The target is a putative gamma-glutamylcyclotransferase from bacteria.

Target sequence: MTDRLFVYGSLAPGRPNAHVLAEVPGTWEAATVRGALRQQGWGAAIGYPGIVVDEGGDEVAGFVFSSDELGAHWAHLDQFEGEGYVRMLVPAKLETGAIVQAYIYALSGNDLSQNPSGGG

Starting binder sequence: LNLSKEQRREIKNALIYLYRKRFQEAVKNGASEEELERIAEEARETILPYYAEDEEPDYDFFLP

Here is the predicted structure of the unmutated complex.
Amino acid sequence: MTDRLFVYGSLAPGRPNAHVLAEVPGTWEAATVRGALRQQGWGAAIGYPGIVVDEGGDEVAGFVFSSDELGAHWAHLDQFEGEGYVRMLVPAKLETGAIVQAYIYALSGNDLSQNPSGGG
Amino acid sequence: LNLSKEQRREIKNALIYLYRKRFQEAVKNGASEEELERIAEEARETILPYYAEDEEPDYDFFLP
């Protein structure tokens, strides 16, 4: 079963935590997810940096990682990211314009803490 | 100390993980903005020596 993970920061290739996914065979595609990105310069010092998913928001650039082996690694990834993030399914738009469902680690702030929806 | 490129990367990865957990625990425990800034600054200072000379440092340790 092929699962997808959208990354938008340190897990991406060449970024500080890319090694976390390095053991997992898969493919990378540039993509966007809609939401609001809270980064260091305007909110990171108060709490966790991350995306607040919002289908009406701006496009947040990142990458979709696709793998048949992600299922064996979700527990490790959830532990690595920690309690400040929730893993949830979101629509991601690939450079081709295609819409795919991908998991994302998003801020679990006010009422964003939810179980993944759909086929994951 | 004459660490190999791989050994430096392994130490860097471990330090990043440690500082991520310290930062997350501090947030969970209600740390002030000043305390969180100190943890992030300490992380940058501690991890900087483990970047290779031909590697541009990247301190965005926390964003997924």
């Amino acid at each position: 079963m092929t699962d997808r993970l959208f990354v938008y920061g340190s897990l991406a290739p060449g970024r500080p935590n890319a090694h976390v996914l390095a053991e997992v065979p898969g493919t990378w595609e540039a993509a966007t997810v809609r939401g609001a990105l809270r980064q260091q310069g305007w909110g990171a010092a108060i709490g966790y940096p991350g995306i607040v998913v919002d289908e009406g928001g701006d496009e947040v650039a990142g990458f979709v990682f696709s793998s048949d082996e992600l299922g064996a690694h979700w527990a490790h990834l959830d532990q690595f990211e920690g309690e400040g993030y929730v893993r949830m399914l979101v629509p991601a738009k690939l450079e081709t314009g295609a819409i795919v469902q991908a998991y994302i680690y998003a801020l679990s702030g006010n009422d964003l803490s939810q179980n993944p929806s759909g086929g994951g | 100390l004459n660490l190999s490129k791989e050994q430096r990367r392994e130490i860097k990865n471990a330090l990043i993980y440690l500082y991520r957990k310290r930062f997350q625990e501090a947030v969970k425990n209600g740390a002030s903005e000043e305390e969180l800034e100190r943890i992030a600054e300490e992380a940058r200072e501690t991890i900087l020596p483990y970047y290779a000379e031909d590697e541009e440092p990247d301190y965005d340790f926390f964003l997924p």

All structures and outcomes here are predictions, with effects judged from computed interface scores rather than measured in the laboratory.

The first trial puts phenylalanine in place of Lys21, in the binder's first helix, and scores about level with the starting design, which remains the template. The lysine hydrogen-bonds to the backbone of target Gln79 and Phe80, whereas the phenylalanine finds no lasting contact. Those bonds appear to be dispensable.

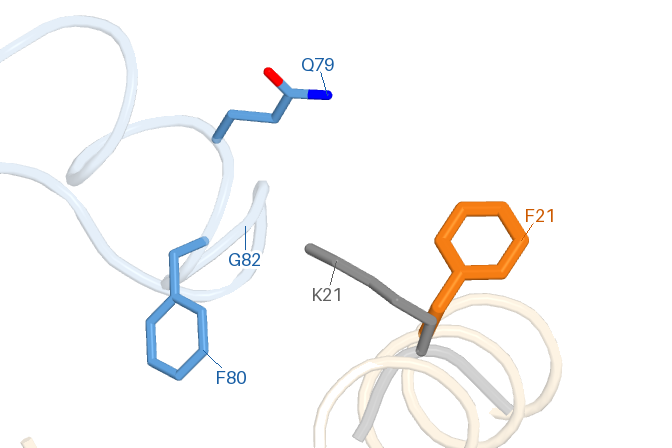
Phenylalanine in place of Lys21 near target Gln79, Phe80 and Gly82, with the old side chain gray, the new one orange and target residues blue. Throughout, dashed lines are the polar contacts of just the one model drawn; some don't hold up in repeat predictions, and the text doesn't count them.

With leucine in place of Ile16, in the same helix, computed binding goes down sharply. The isoleucine rests against target Pro16, but the variant cannot be placed reliably on the target. Since the two side chains are equal in size, the position of the branch may matter.

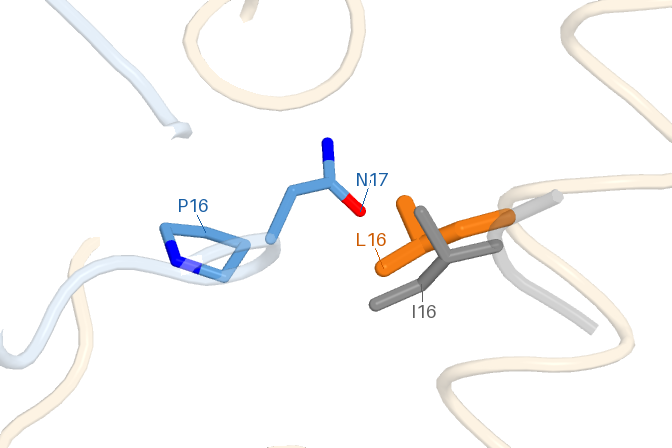
Leucine in place of Ile16, beside target Pro16 and Asn17.

Tyrosine in place of Phe23, also in the first helix, scores above the template. The phenylalanine only grazes target Gly47, while the added hydroxyl hydrogen-bonds to that residue's backbone. A glycine leaves its backbone accessible, and the new bond probably accounts for the gain. This design becomes the template.

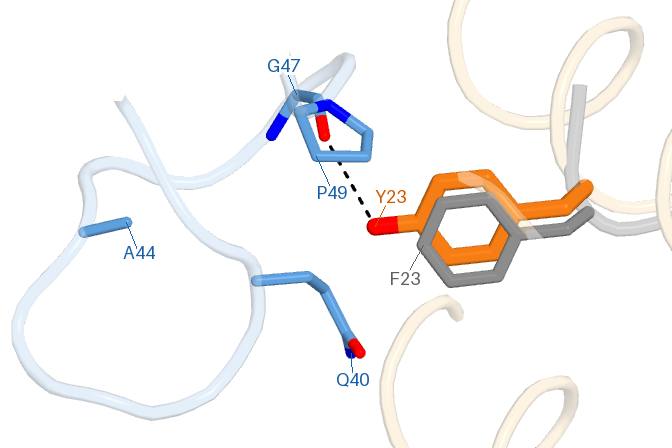
Tyrosine in place of Phe23, with target Gln40, Ala44, Gly47 and Pro49.

The next trial combines tyrosine in place of Arg20, phenylalanine in place of Leu36 and serine in place of Pro64, and is far inferior by the score. No dependable complex is predicted. In the template, Arg20 forms a salt bridge with target Glu81, and Leu36, in the second helix, brushes target Gly47. The terminal Pro64 nestles among target Tyr8, Glu81, Tyr85 and Tyr105. Losing either the charge or the proline ring could be costly, but this trial cannot separate the three mutations.

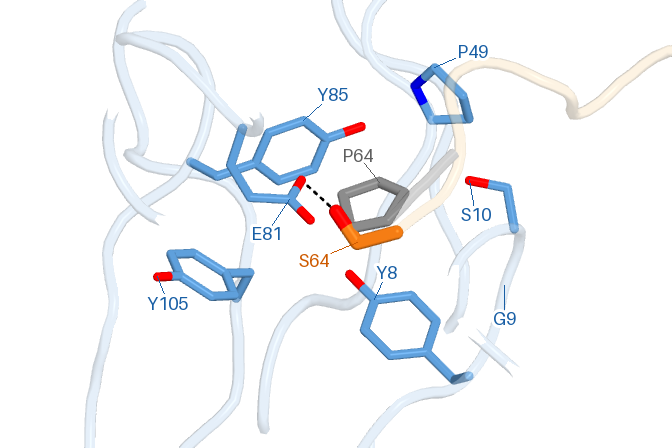
Serine in place of Pro64, among target Tyr8, Glu81, Tyr85 and Tyr105.

Alanine in place of Ile16 scores far below the template and leaves the binder's position uncertain. In this template the isoleucine touches target Pro16 and Asn17 only lightly, so its contacts hardly explain the loss. As neither leucine nor alanine substitutes for it, its particular shape may help support the binder's own structure.

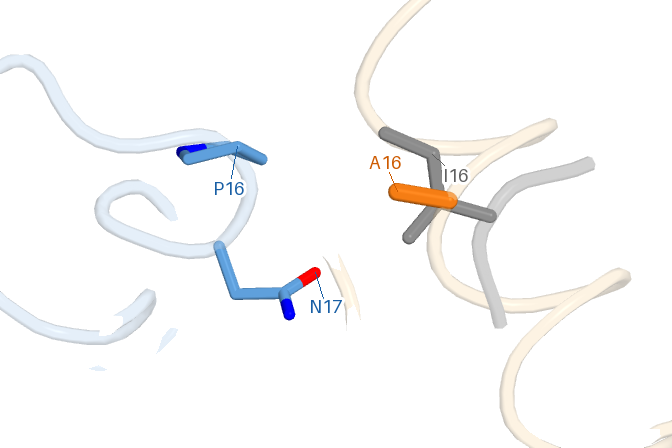
Alanine in place of Ile16, beside target Pro16 and Asn17.

Computed binding goes down steeply with lysine in place of Ala40, in the second helix. The alanine just reaches target Gln40, and the variant has no convincing bound arrangement. There may be too little room here for a long, charged side chain.

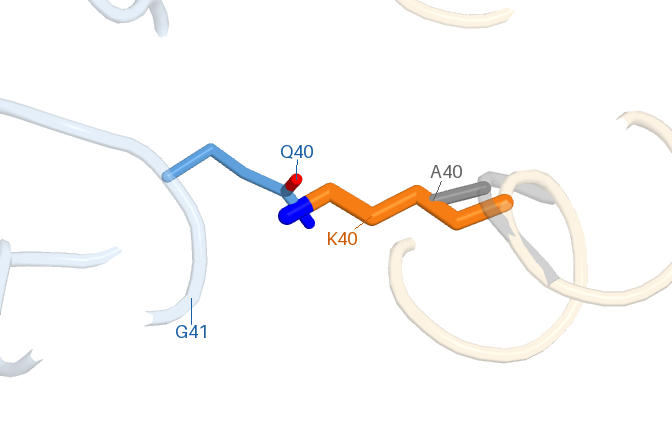
Lysine in place of Ala40, overlaid on the template's pose near target Gln40 and Gly41.

A design with arginine in place of Tyr17, phenylalanine in place of Leu36 and leucine in place of Phe61 scores far below the template. Its placement is unresolved. It gives up two aromatic rings, that of Tyr17 against target Phe80 and that of Phe61 against target Pro16, and enlarges the residue near target Gly47. Rings pack well on phenylalanine and proline, but no single mutation can be blamed.

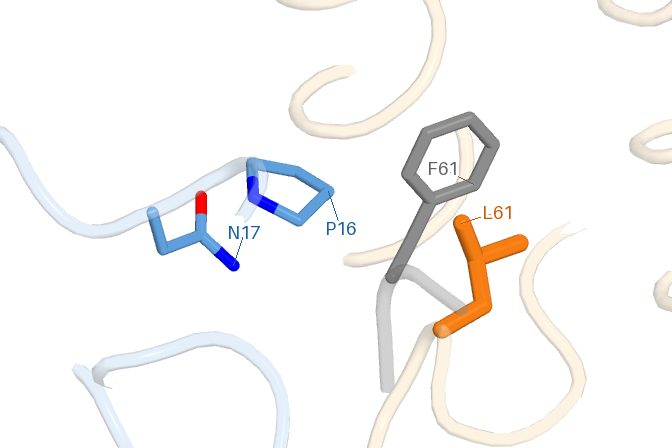
Leucine in place of Phe61, beside target Pro16 and Asn17.

Leucine in place of Ile16, alanine in place of Leu36 and leucine in place of Asp60 together give a greatly inferior design by the score. The prediction settles on no clear complex. Asp60, in the binder's tail, makes a salt bridge with target Arg15 that leucine cannot form. However, the mutation at 16 has already been damaging alone, so the cost of the other two is unknown.

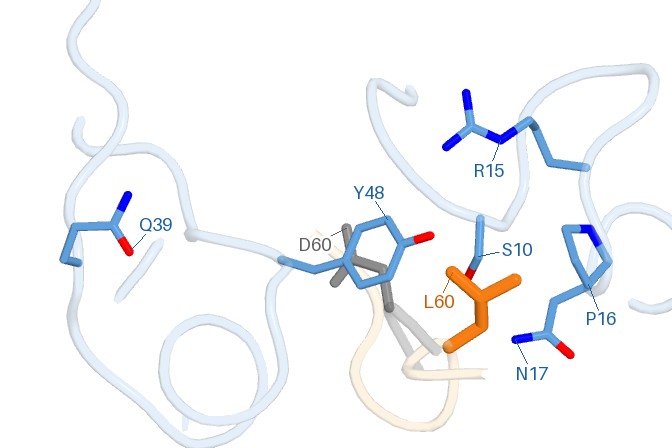
Leucine in place of Asp60, with target Ser10, Arg15, Pro16 and Asn17.

With glutamate in place of Asn13, phenylalanine in place of Tyr23 and aspartate in place of Leu63, computed binding goes down a long way. No trustworthy pose emerges. In the template, Asn13 lies against target His19, Tyr23 bonds to target Gly47, and Leu63 fills a site formed by target Tyr8, Gly9, Leu37 and Pro49. Burying a carboxylate in that largely nonpolar site is a plausible cause, though it is not tested alone.

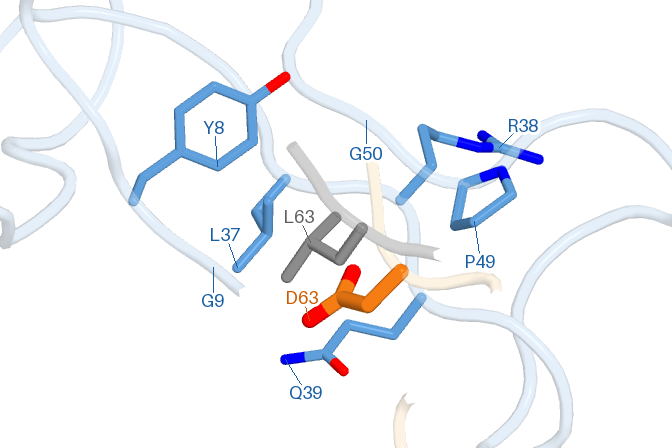
Aspartate in place of Leu63, overlaid on the template's pose among target Tyr8, Gly9, Leu37 and Pro49.

Tyrosine in place of Phe62, in the tail, scores far below the template, with no secure placement on the target. The phenylalanine packs against target Pro49, and its backbone hydrogen-bonds to target Tyr85. Tyrosine could in principle do both, so the contacts leave this result unexplained.

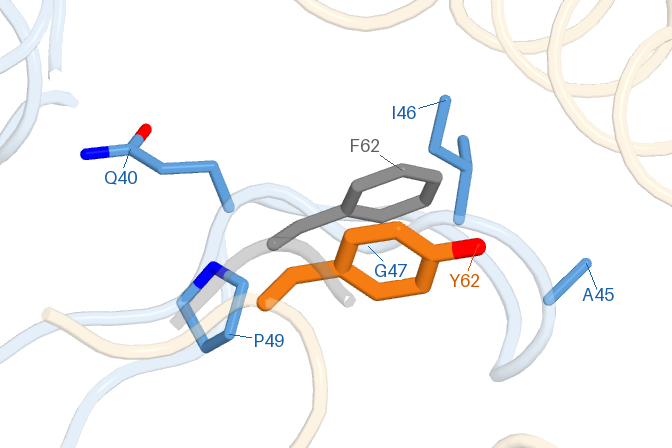
Tyrosine in place of Phe62, near target Gln40, Ile46, Gly47 and Pro49.

Another trial brings leucine in place of Tyr17, threonine in place of Arg20 and glutamate in place of Leu63, and is much inferior by the score. The bound arrangement is again in doubt. The mutations remove the ring beside target Phe80, take away the charge paired with target Glu81, and put an acid into the site by target Leu37. Any of these could be responsible.

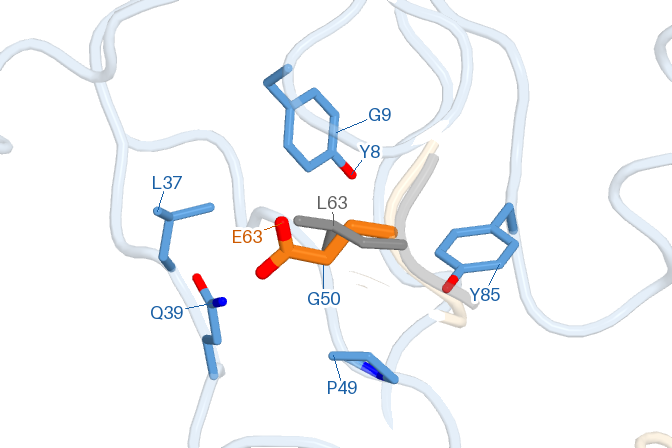
Glutamate in place of Leu63, among target Tyr8, Gly9, Leu37 and Pro49.

Tyrosine in place of Arg20, now on its own, makes computed binding go down sharply and yields no reliable complex. Besides its salt bridge with target Glu81, the arginine packs on target Phe80 and hydrogen-bonds to the backbone of both residues. Tyrosine has neither the charge nor the several donor groups this seems to require. This mutation could by itself account for the earlier combination containing it.

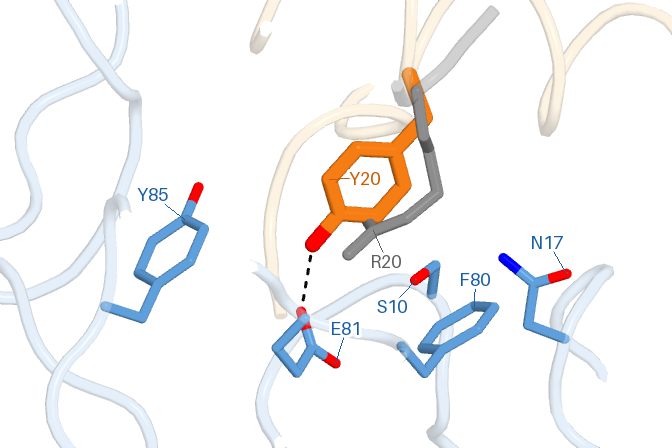
Tyrosine in place of Arg20, with target Phe80, Glu81 and Tyr85.

Methionine in place of Gln24, in the first helix, scores below the template. It keeps the packing and the main-chain hydrogen bond with target Tyr48, and adds contact with target Tyr85. It loses the glutamine's bond to the backbone of target Glu81, which suggests that this polar link is worth more than the extra packing.

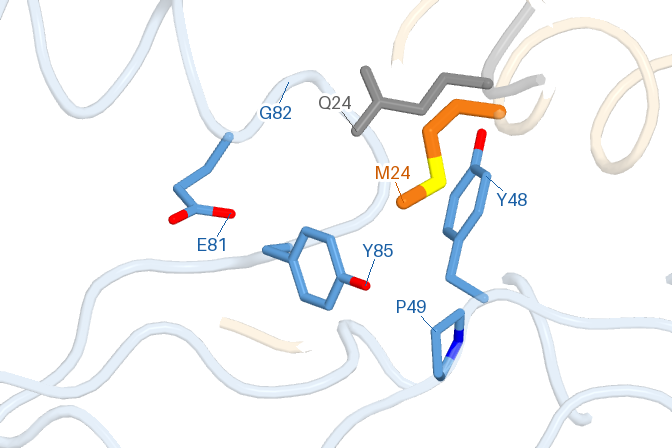
Methionine in place of Gln24, with target Tyr48, Glu81 and Tyr85.

Glutamate in place of Gln24 is far inferior by the score, and its pose cannot be trusted. Glutamate has nearly the shape of glutamine but, like methionine, cannot donate a hydrogen bond to the backbone of target Glu81. It also brings negative charge toward target Glu81 and Glu83, which may explain why it fares worse than methionine.

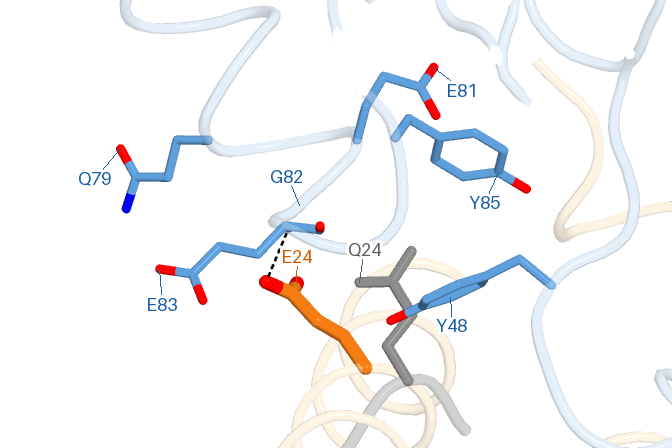
Glutamate in place of Gln24, near target Tyr48, Glu81 and Glu83.

With methionine in place of Pro64, the design scores far below the template and has no well-defined position. The proline sits among three target tyrosines while its backbone hydrogen-bonds to that of target Gly9. A compact, rigid ring probably fits this site and steadies the chain end in a way that a flexible side chain does not.

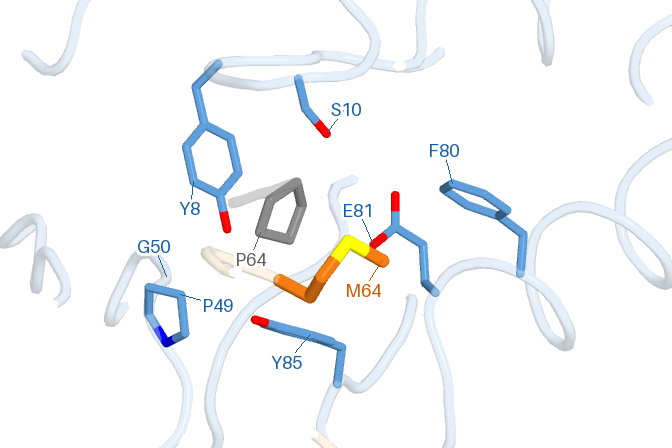
Methionine in place of Pro64, overlaid on the template's pose near target Tyr8, Glu81 and Tyr85.

Tyrosine in place of Asn13, phenylalanine in place of Tyr23 and isoleucine in place of Leu63 are tried together, and computed binding goes up. Tyr13 offers target His19 a broad ring where the asparagine lay. Phe23 gives up the bond to target Gly47 and only skims the surface. Ile63 keeps the backbone bonds to target Ser10 and packs on target Tyr8, Gly9, Pro49 and Gly50, losing touch with target Leu37. Binder Pro64 also gains a backbone bond to target Ser10. The credit cannot be divided, but the Tyr23 hydroxyl is evidently not essential. All three mutations pass into the new template.

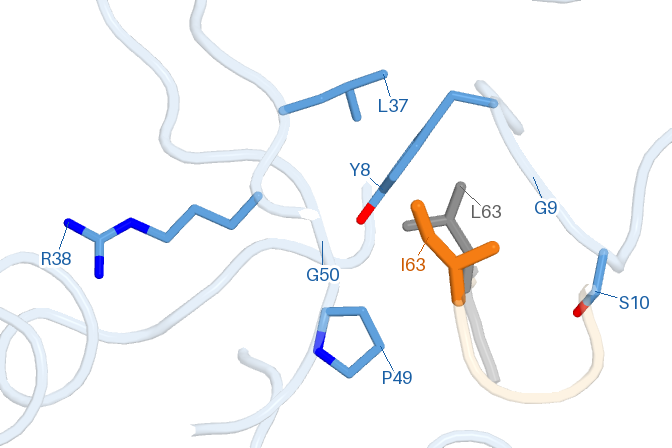
Isoleucine in place of Leu63, among target Tyr8, Gly9, Ser10, Leu37, Pro49 and Gly50.

On this template, lysine in place of Ala40 is again far inferior by the score, with no credible pose. The alanine now makes no persistent contact with the target, so a lost interaction is not the explanation. Crowding or a disturbance of the binder's helices would fit both results.

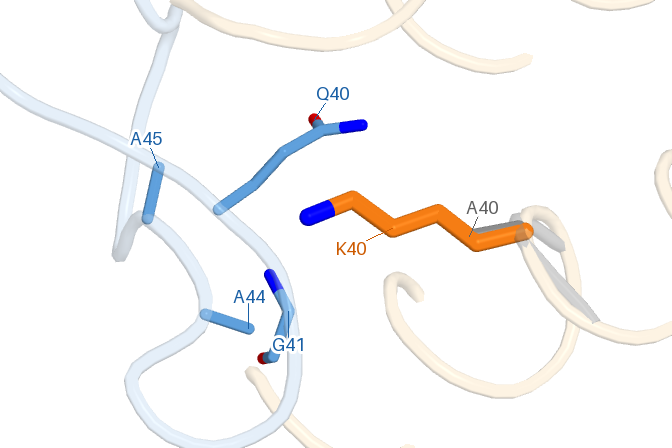
Lysine in place of Ala40, overlaid on the template's pose near target Gln40, Gly41, Ala44 and Ala45.

Tyrosine in place of Phe62, repeated in the new background, scores above the template and is kept. The phenylalanine packs on target Gln40 and Pro49, whereas the tyrosine makes only glancing contact with these and target Tyr85. Elsewhere, binder Arg20 gains packing on target Glu81, and binder Glu33 on target Ile46. The benefit may therefore come from a small resettling of the interface. The same mutation was very damaging earlier, so its effect seems to depend on the surrounding sequence.

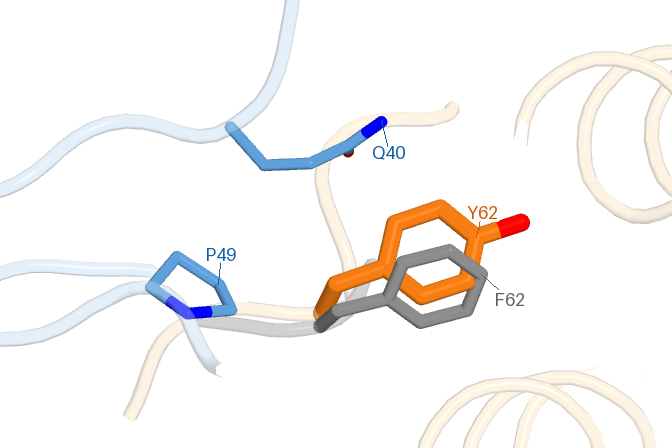
Tyrosine in place of Phe62, beside target Gln40 and Pro49.

This design is the best overall. It scores far above the start, has a confidently predicted interface, and differs from the start by Tyr13, Tyr62 and Ile63.

Final binder sequence: LNLSKEQRREIKYALIYLYRKRFQEAVKNGASEEELERIAEEARETILPYYAEDEEPDYDFYIP

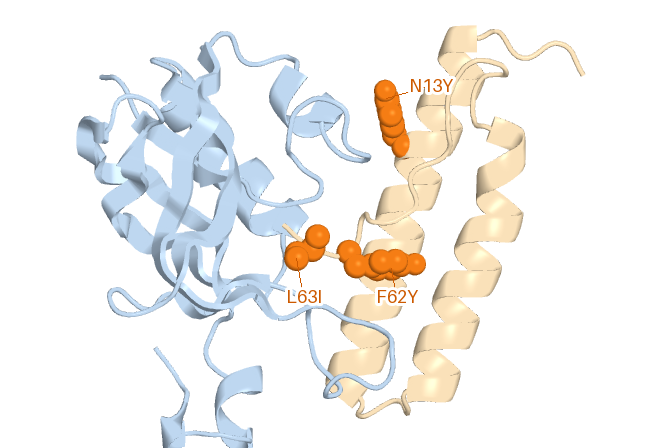
The final complex, with the target pale blue, the binder pale orange and the side chains that differ from the start as orange spheres.

The predictions favor a binder that holds this target with its first helix and its tail. In the helix, they favor arginine at 20 against target Phe80 and Glu81, glutamine at 24 to bond to the backbone of target Glu81, and isoleucine at 16. Position 21 tolerates losing its hydrogen bonds, and 23 accommodates either phenylalanine or tyrosine. In the tail, they favor a branched nonpolar residue at 63, with its backbone bonded to target Ser10, and proline at 64 among the target's tyrosines.

The best design also has aromatic rings at 13, 17 and 61, facing target His19, Phe80 and Pro16, and aspartates at 58 and 60 paired with target Arg15, though none of these is tested in isolation. Tyrosine at 62 is favored only in the background containing Tyr13, Phe23 and Ile63. The predictions argue against lysine at 40, against glutamate or methionine at 24 and, on the evidence of combined mutations alone, against an acidic residue at 63.